Fitting a minibinder to a GyrI-like domain

A strand edge lying beside a helix poses two chemical problems at once. The strand's backbone needs hydrogen-bond partners in the right register, while the helix presents a mixture of aromatic rings and polar groups, and covering a polar group without pairing it costs energy. That is the site here, on a GyrI-like small molecule binding domain-containing protein from Eubacteriales.

The target sequence: MFNTFDKPEVYLGLEPEVRFSGQIPAGESTGVDVPGQLWKRYHMEKTSISAYININFEMGMSHTEDTAQGLFTYFAGGLVRNIPHKQQGDFVKRELPAGEYIVCRIEAESFEDLVTDALNQGGKYLFGTWLPHHNLTTEPFSAEKYYRDLKDMACMEIWVKPIPLEKKE

The starting 71-residue minibinder: EEEELEDLSVEELWARLQDAVEKVNNASSEDEPVERFIALIDEIEDALEERGEPEGRIRFGKGAAFYIIIR

Structure prediction before any mutation:
Amino acid sequence: MFNTFDKPEVYLGLEPEVRFSGQIPAGESTGVDVPGQLWKRYHMEKTSISAYININFEMGMSHTEDTAQGLFTYFAGGLVRNIPHKQQGDFVKRELPAGEYIVCRIEAESFEDLVTDALNQGGKYLFGTWLPHHNLTTEPFSAEKYYRDLKDMACMEIWVKPIPLEKKE
Amino acid sequence: EEEELEDLSVEELWARLQDAVEKVNNASSEDEPVERFIALIDEIEDALEERGEPEGRIRFGKGAAFYIIIR
């Protein structure tokens, strides 16, 4: 019996209409540095939606919209506990849909250790070795989940939707 | 090593997996024989699966780990 992600998660967060340019490298798309302005804004503003989210669970989500130009969108938000009855300023809802995923879970003693070395090693293995070895690549979508409910460790996960590598594009 | 994978403890299998993954991650060119370590990774993962272990856990350094989960 496999662990299937059978319930979508809903996140409330920010996603500017402006597109970010450049390639999001594997293992470096943490959302901490590349779209860092968005995360700074989210952390400054998230207290206004604290009644609707669980502050311990955050997600950054990227989607490449134009591979030729390297344009992508980015979302930064928190896991919904209660769906708000009214529009909450500029905050939008995004889902991590149900379905099959390949997940790279990354753990370290601190957030600094997590995003400097552990993430790099995990991302290298996932994208450079594991996926190709299993004849897989991914849809142009990735999510980074951050877990802040742990006391003596930092944890994040990279979530990707696998597709066959040998299929024509 | 002289021991068969089926003779190793679960802890020893995970340690061997971590070593093989580090060698693959740190390979700098196609001249390095990374294919042997990829094949070894497959064998270790199969042995761990036969013992009911979660998929693909790799420890990296003291207090750090990553692992692949299929959901």

All structures and binding effects described here are computed, and none has been measured.

In the starting model, the binder's second strand, residues 64 to 71, pairs with the target strand running from Y101 to A108. The binder's second and third helices lie against the target helix bearing Q121, Y125, T129 and H133. Each variant is made from the best design so far, the incumbent, and compared with it. Mutated residues always belong to the binder.

The first variant combines N25D, I38V, I41T and E45T. N25 hydrogen-bonds to target Q121, I38 rests on target T129 and H133, and I41 and E45 graze target Y125. With these mutations, the complex is predicted to be less stable. No reliable pose emerges, so the cause is uncertain, though aspartate cannot donate a hydrogen bond as asparagine does.

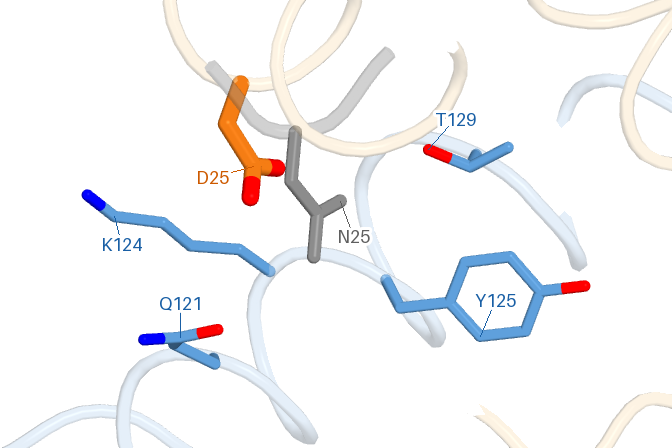
N25D near target Q121, K124 and Y125, with the old side chain gray, the new one orange and target residues blue. Each close-up shows one of several predicted models, with close polar atoms joined by dashes; the text counts only contacts that most of the models share.

E45A on its own shortens a glutamate in the third helix that only brushes target Y125 and W130. This variant is predicted to bind less strongly. Its placement is uncertain, and such faint starting contacts do not explain the loss.

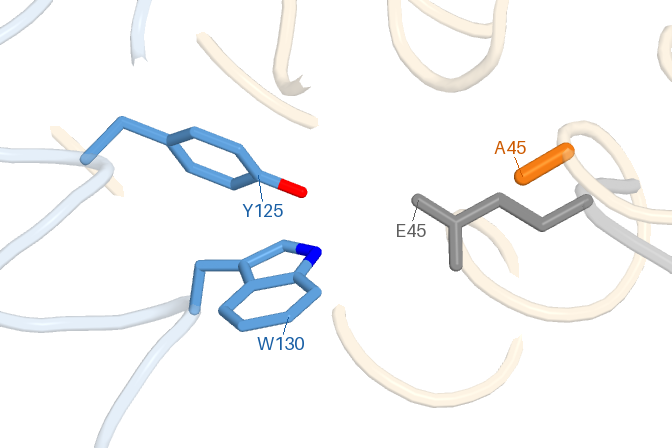
E45A beside target Y125 and W130.

Next come N25D, I38V, F60Y and F66P. Besides the two helix positions, these affect F60, which leans on target Q121, and F66, which sits among target C104, I106, Q121, G122 and Y125. Here, predicted binding gets worse, with no trustworthy pose. Proline is a plausible suspect, since it removes both the ring and a backbone NH from the pairing strand.

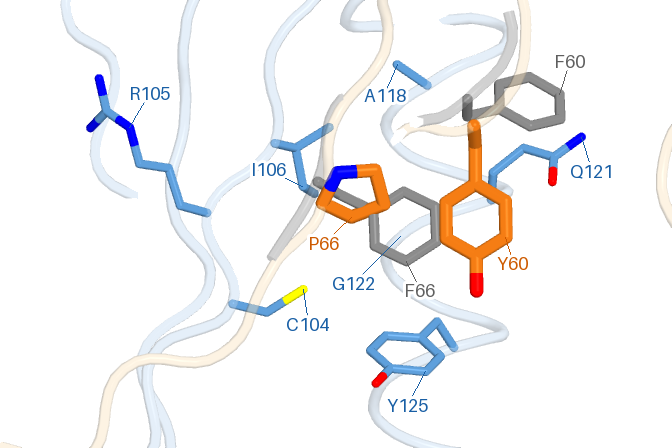
F66P and F60Y with target C104, I106, Q121 and Y125.

N25H, D42E, A64G and F66K alter the partner of target Q121, an aspartate hydrogen-bonded to target H133, an alanine against target A108, and the F66 ring. Following these mutations, modelled binding is reduced and the pose is unresolved. Burying lysine in a largely nonpolar spot could be costly, but the mutations cannot be separated.

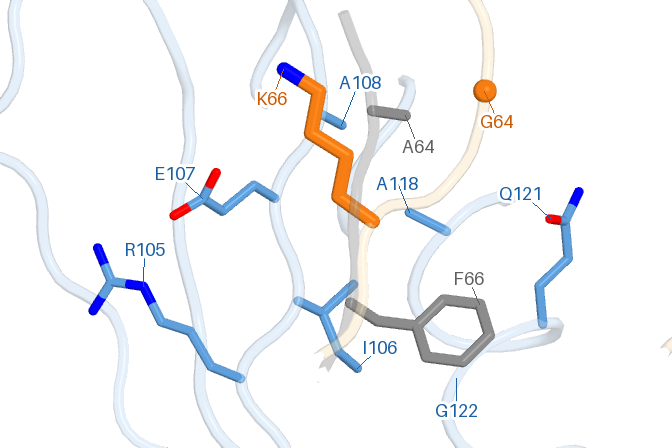
F66K and A64G near target I106, A108, Q121 and G122.

V24K and R57S replace a valine touching target T129 and a loop arginine that forms a salt bridge with target E107. Checked in silico, the pair looks like a downgrade. There is no dependable structure to inspect, although serine certainly cannot supply the charge for that bridge.

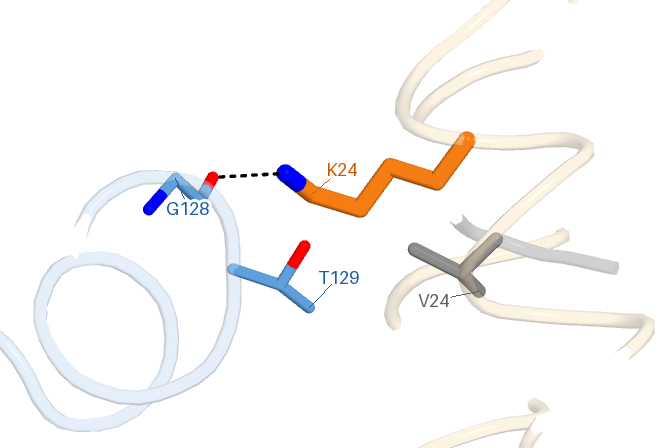
V24K next to target G128 and T129.

Another variant carries N26D, I38T, D42E and I58M. N26 skims target Q121, I38 and D42 meet target H133, and I58 lies against target Y125. One would expect it to bind more weakly than the incumbent. It finds no convincing placement, leaving the cause open.

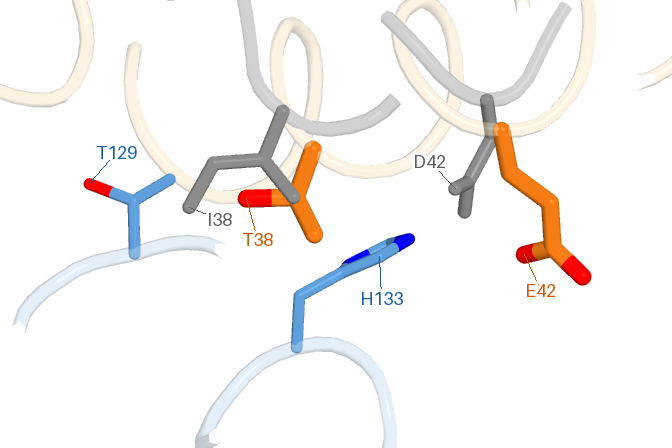
I38T and D42E with target T129 and H133.

F60Y and A64P change the strand residues touching target Q121 and A108, respectively. Assuming the binder acquires both, the complex is expected to be less stable. The pose is again doubtful; proline may distort the start of the pairing strand, or the added hydroxyl may fit poorly.

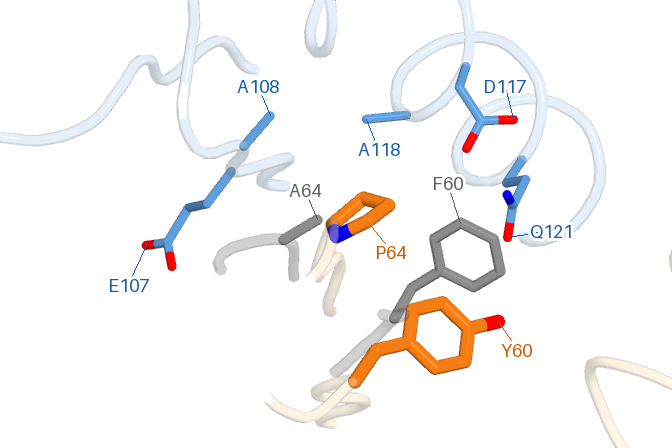
A64P and F60Y near target A108, A118 and Q121.

N25D, D42P, E45Q and I68L revisit three helix positions and reshape an isoleucine nestled among target C104, Y125, L126 and W130. The variant is predicted to bind less strongly, and it has no clear pose. Proline within a helix is a familiar hazard, but any of these mutations could contribute.

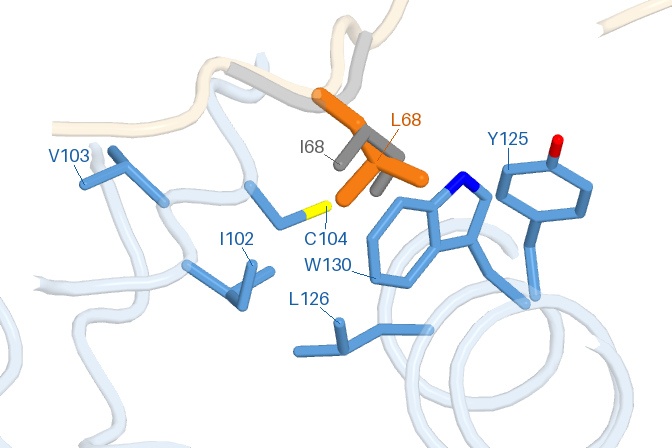
I68L among target C104, Y125, L126 and W130.

F66V alone shrinks the side chain that spans the target's strand and helix, from C104 to Y125. For this mutation, computed binding gets worse. No reliable pose results, but since valine suits strands well, lost nonpolar bulk is the likelier explanation.

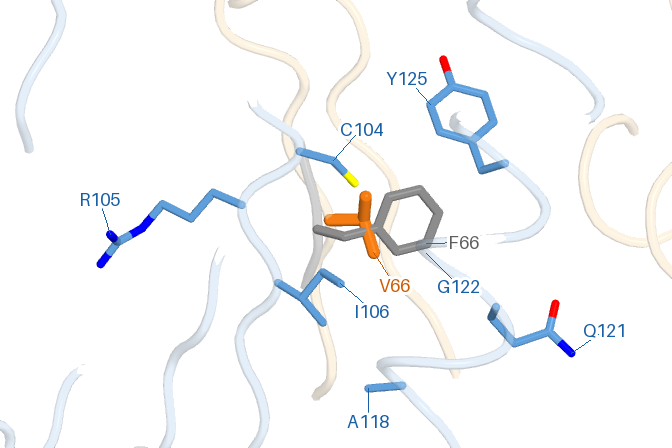
F66V with target C104, I106, G122 and Y125.

I38R puts a long, charged side chain where isoleucine rests on target T129 and H133. Following this mutation, predicted binding is enhanced, and the variant becomes the incumbent. R38 hydrogen-bonds to target T129 and the backbone of G128. Binder I41 now touches T129 as V24 leaves it, and binder E45 settles against target H133. Arginine's reach and donor groups seem to suit this polar stretch, where the shorter valine and threonine appeared only in losing combinations.

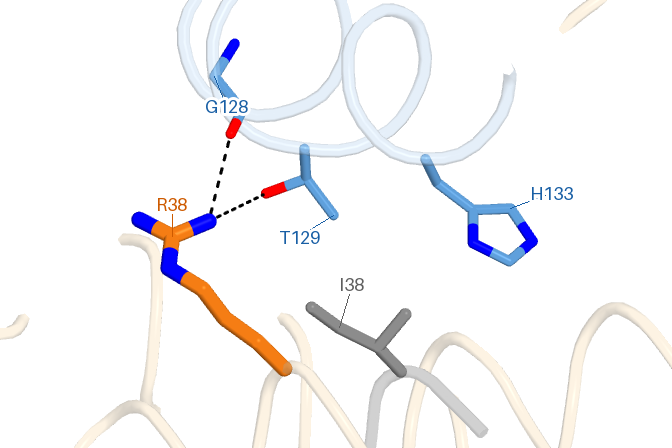
I38R with target G128, T129 and H133.

With R38 in place, I58V and I70V each remove one carbon. I58 touches target Y125, and I70 touches target I102 and W130. In silico, this looks like a downgrade. Both valines keep those partners, but binder F60 loses target A118, which suggests looser packing.

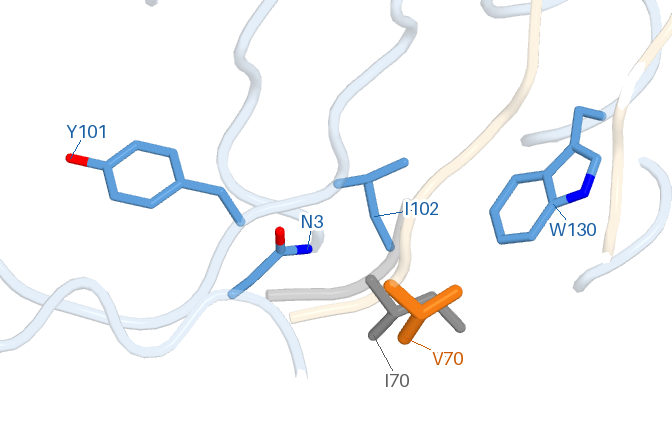
I70V beside target I102 and W130.

I70S alone makes the residue against target I102 and W130 small and polar. One would expect this variant to bind far more weakly than the incumbent. It has no credible pose. Together with the milder loss in the valine-containing variant, this suggests that the patch needs a substantial hydrophobic side chain.

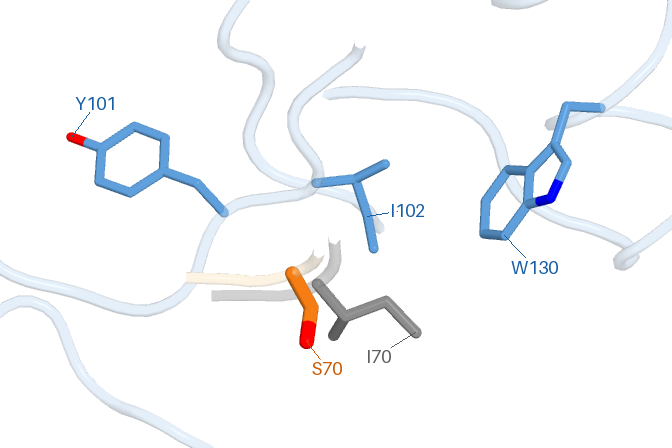
I70S near target Y101, I102 and W130.

N25L swaps an amide for a hydrocarbon of similar size. In the incumbent, N25 hydrogen-bonds to both the side chain and backbone of target Q121 and also contacts K124. With leucine there, the complex is predicted to be much less stable. Its pose is uncertain, but leucine cannot make those side-chain hydrogen bonds. Aspartate and histidine also appeared only in losing variants, so asparagine's particular geometry may matter.

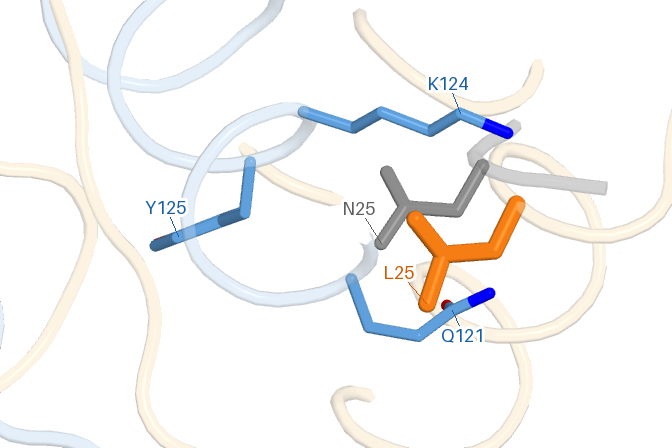
N25L, laid onto the earlier design's pose, with target Q121, K124 and Y125.

D42M and A64M bring in methionines. D42 hydrogen-bonds to target H133, while A64 now only grazes target E107, A108 and A118. This variant is predicted to bind more strongly, and both mutations are carried forward. M42 gives up the hydrogen bond but still lies against H133, and M64 reaches across target A108, D117 and A118. Filling that space is an attractive explanation, though neither methionine is tested alone.

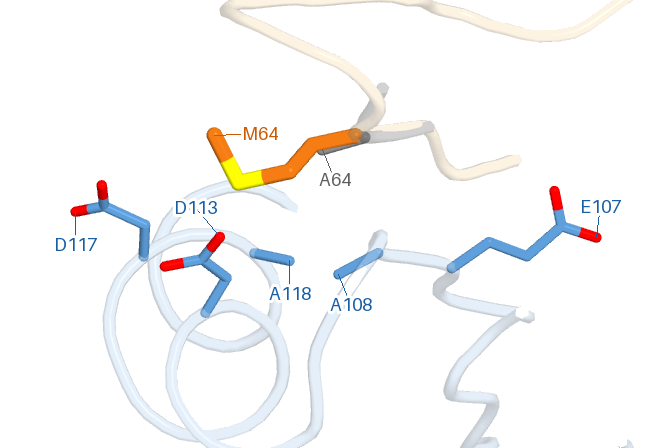
A64M with target A108, D117 and A118.

E45D and I69E come next. By now E45 hydrogen-bonds to target Y125 and H133, while I69 pairs with the backbone of target V103 and leans on R105. With these two, predicted binding gets worse. D45 loses its hydrogen bonds, E69 keeps the backbone pairing but leaves R105, and binder E49 loses its bond to target H134. Binder R71 gains a salt bridge with target E157 but also approaches the like-charged R105. The new contacts apparently fail to repay the lost ones.

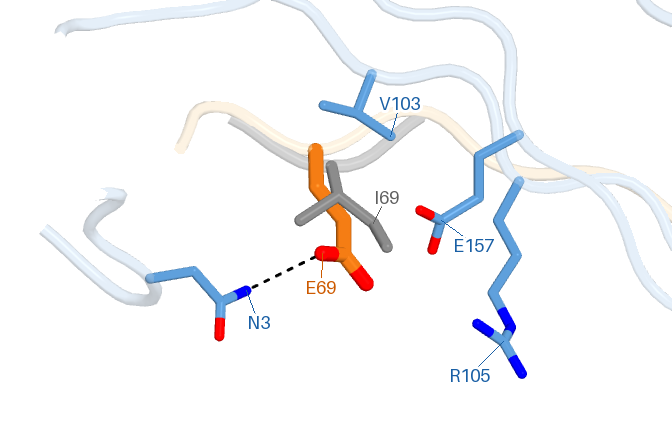
I69E near target V103, R105 and E157.

F66Y adds a hydroxyl to the ring seated among target C104, I106, Q121, G122 and Y125. Following this mutation, modelled binding is reduced. Y66 keeps I106, G122 and Y125 but loses the others, and the bond from binder E49 to target H134 disappears. Alongside the valine result, this points to a snug site that prefers a large, wholly nonpolar ring.

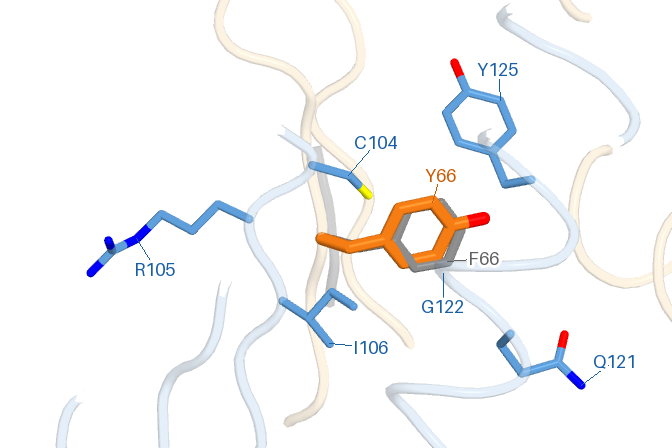
F66Y among target C104, I106, Q121, G122 and Y125.

D46Q changes an aspartate at the fringe of target H133, and M64A restores alanine where methionine covers target A108, D117 and A118. Checked computationally, the pair looks like a downgrade. Q46 makes no lasting contact and A64 hardly reaches the target, while binder F66 loses target C104 and binder E49 loses target H134. This fits a useful role for M64, although D46Q may share the blame.

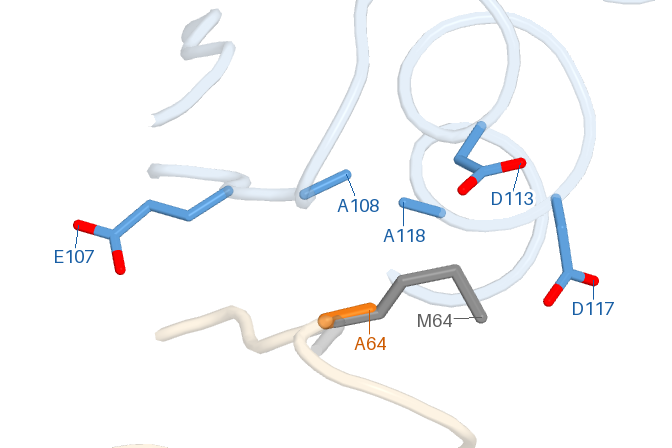
M64A with target A108, D117 and A118.

E6R, Q18G, I41A and R71I are spread across the binder. E6 and Q18 have no steady target partners, I41 touches target T129, and the terminal R71 pairs with the backbone of target Y101 while lying on V103 and W159. One would expect this variant to bind far more tightly, and it becomes the incumbent. I71 keeps the backbone pairing and packs against target N3, T4, F5, Y101, V103 and W159, while binder E45 gains packing on target Y125. R6, G18 and A41 make no steady contact. A branched hydrocarbon in that aromatic-rich corner is the most visible explanation, but its effect is not isolated.

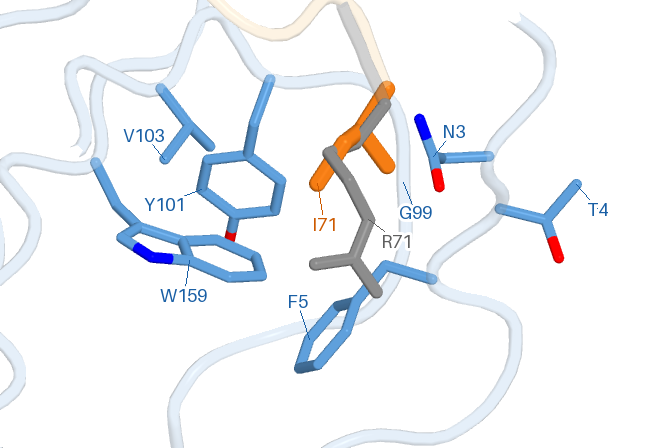
R71I with target N3, T4, F5, Y101, V103 and W159.

E45D, now alone, shortens the glutamate that hydrogen-bonds to target Y125 and packs against Y125 and H133. Assuming the binder acquires it, the complex is expected to be far less stable. D45 only skims target Y125, W130, H133 and H134, and a new contact between binder M42 and target T129 does not compensate. The charge is unchanged, so reach seems to matter. That agrees with the losses for alanine and the threonine-containing variant, while the glutamine-containing one had too many other changes to judge.

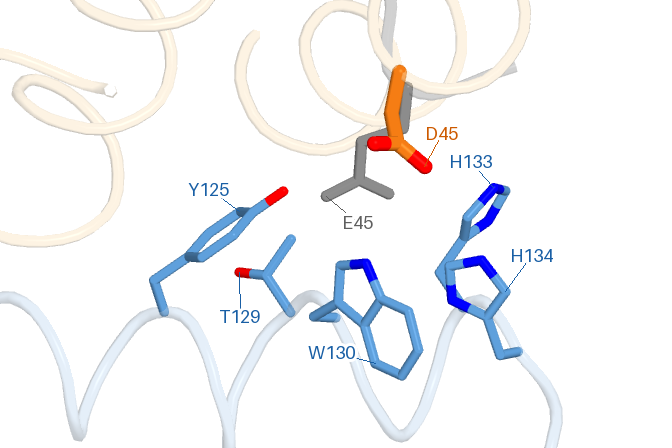
E45D near target Y125, W130, H133 and H134.

The best design overall carries E6R, Q18G, I38R, I41A, D42M, A64M and R71I. It is predicted to bind far better than the starting design, and its modelled interface is confident.

Its sequence: EEEELRDLSVEELWARLGDAVEKVNNASSEDEPVERFRALAMEIEDALEERGEPEGRIRFGKGMAFYIIII

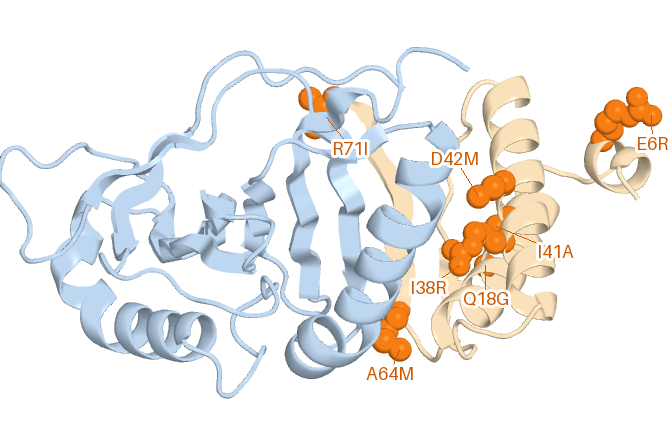
The final complex, with the target pale blue, the binder pale orange and side chains that differ from the start as orange spheres.

For this target, the predictions favor an intact pairing strand, with binder residues 65, 67, 69 and 71 bonding to the backbones of target E107, R105, V103 and Y101. They favor hydrophobic side chains along it: phenylalanine at 66, and isoleucine at 70 against target I102 and W130. Evidence from combined mutations also supports isoleucine at 68 and 69, methionine at 64 over target A108 and A118, and isoleucine at 71 near target F5 and W159.

Along the target helix, they favor polar groups of the right shape and length: asparagine at binder position 25 for target Q121, and glutamate at 45 for target Y125. Arginine at 38 helps when introduced, although its hydrogen bonds are not evident in the final model. That model also has binder M42 against target H133, D46 and E49 bonded to target H133 and H134, and R57 paired with target E107. The predictions argue against shrinking or hydroxylating F66, putting serine at 70, making 25 hydrophobic, or shortening E45. With less certainty, they also discourage proline in the pairing strand or the third helix.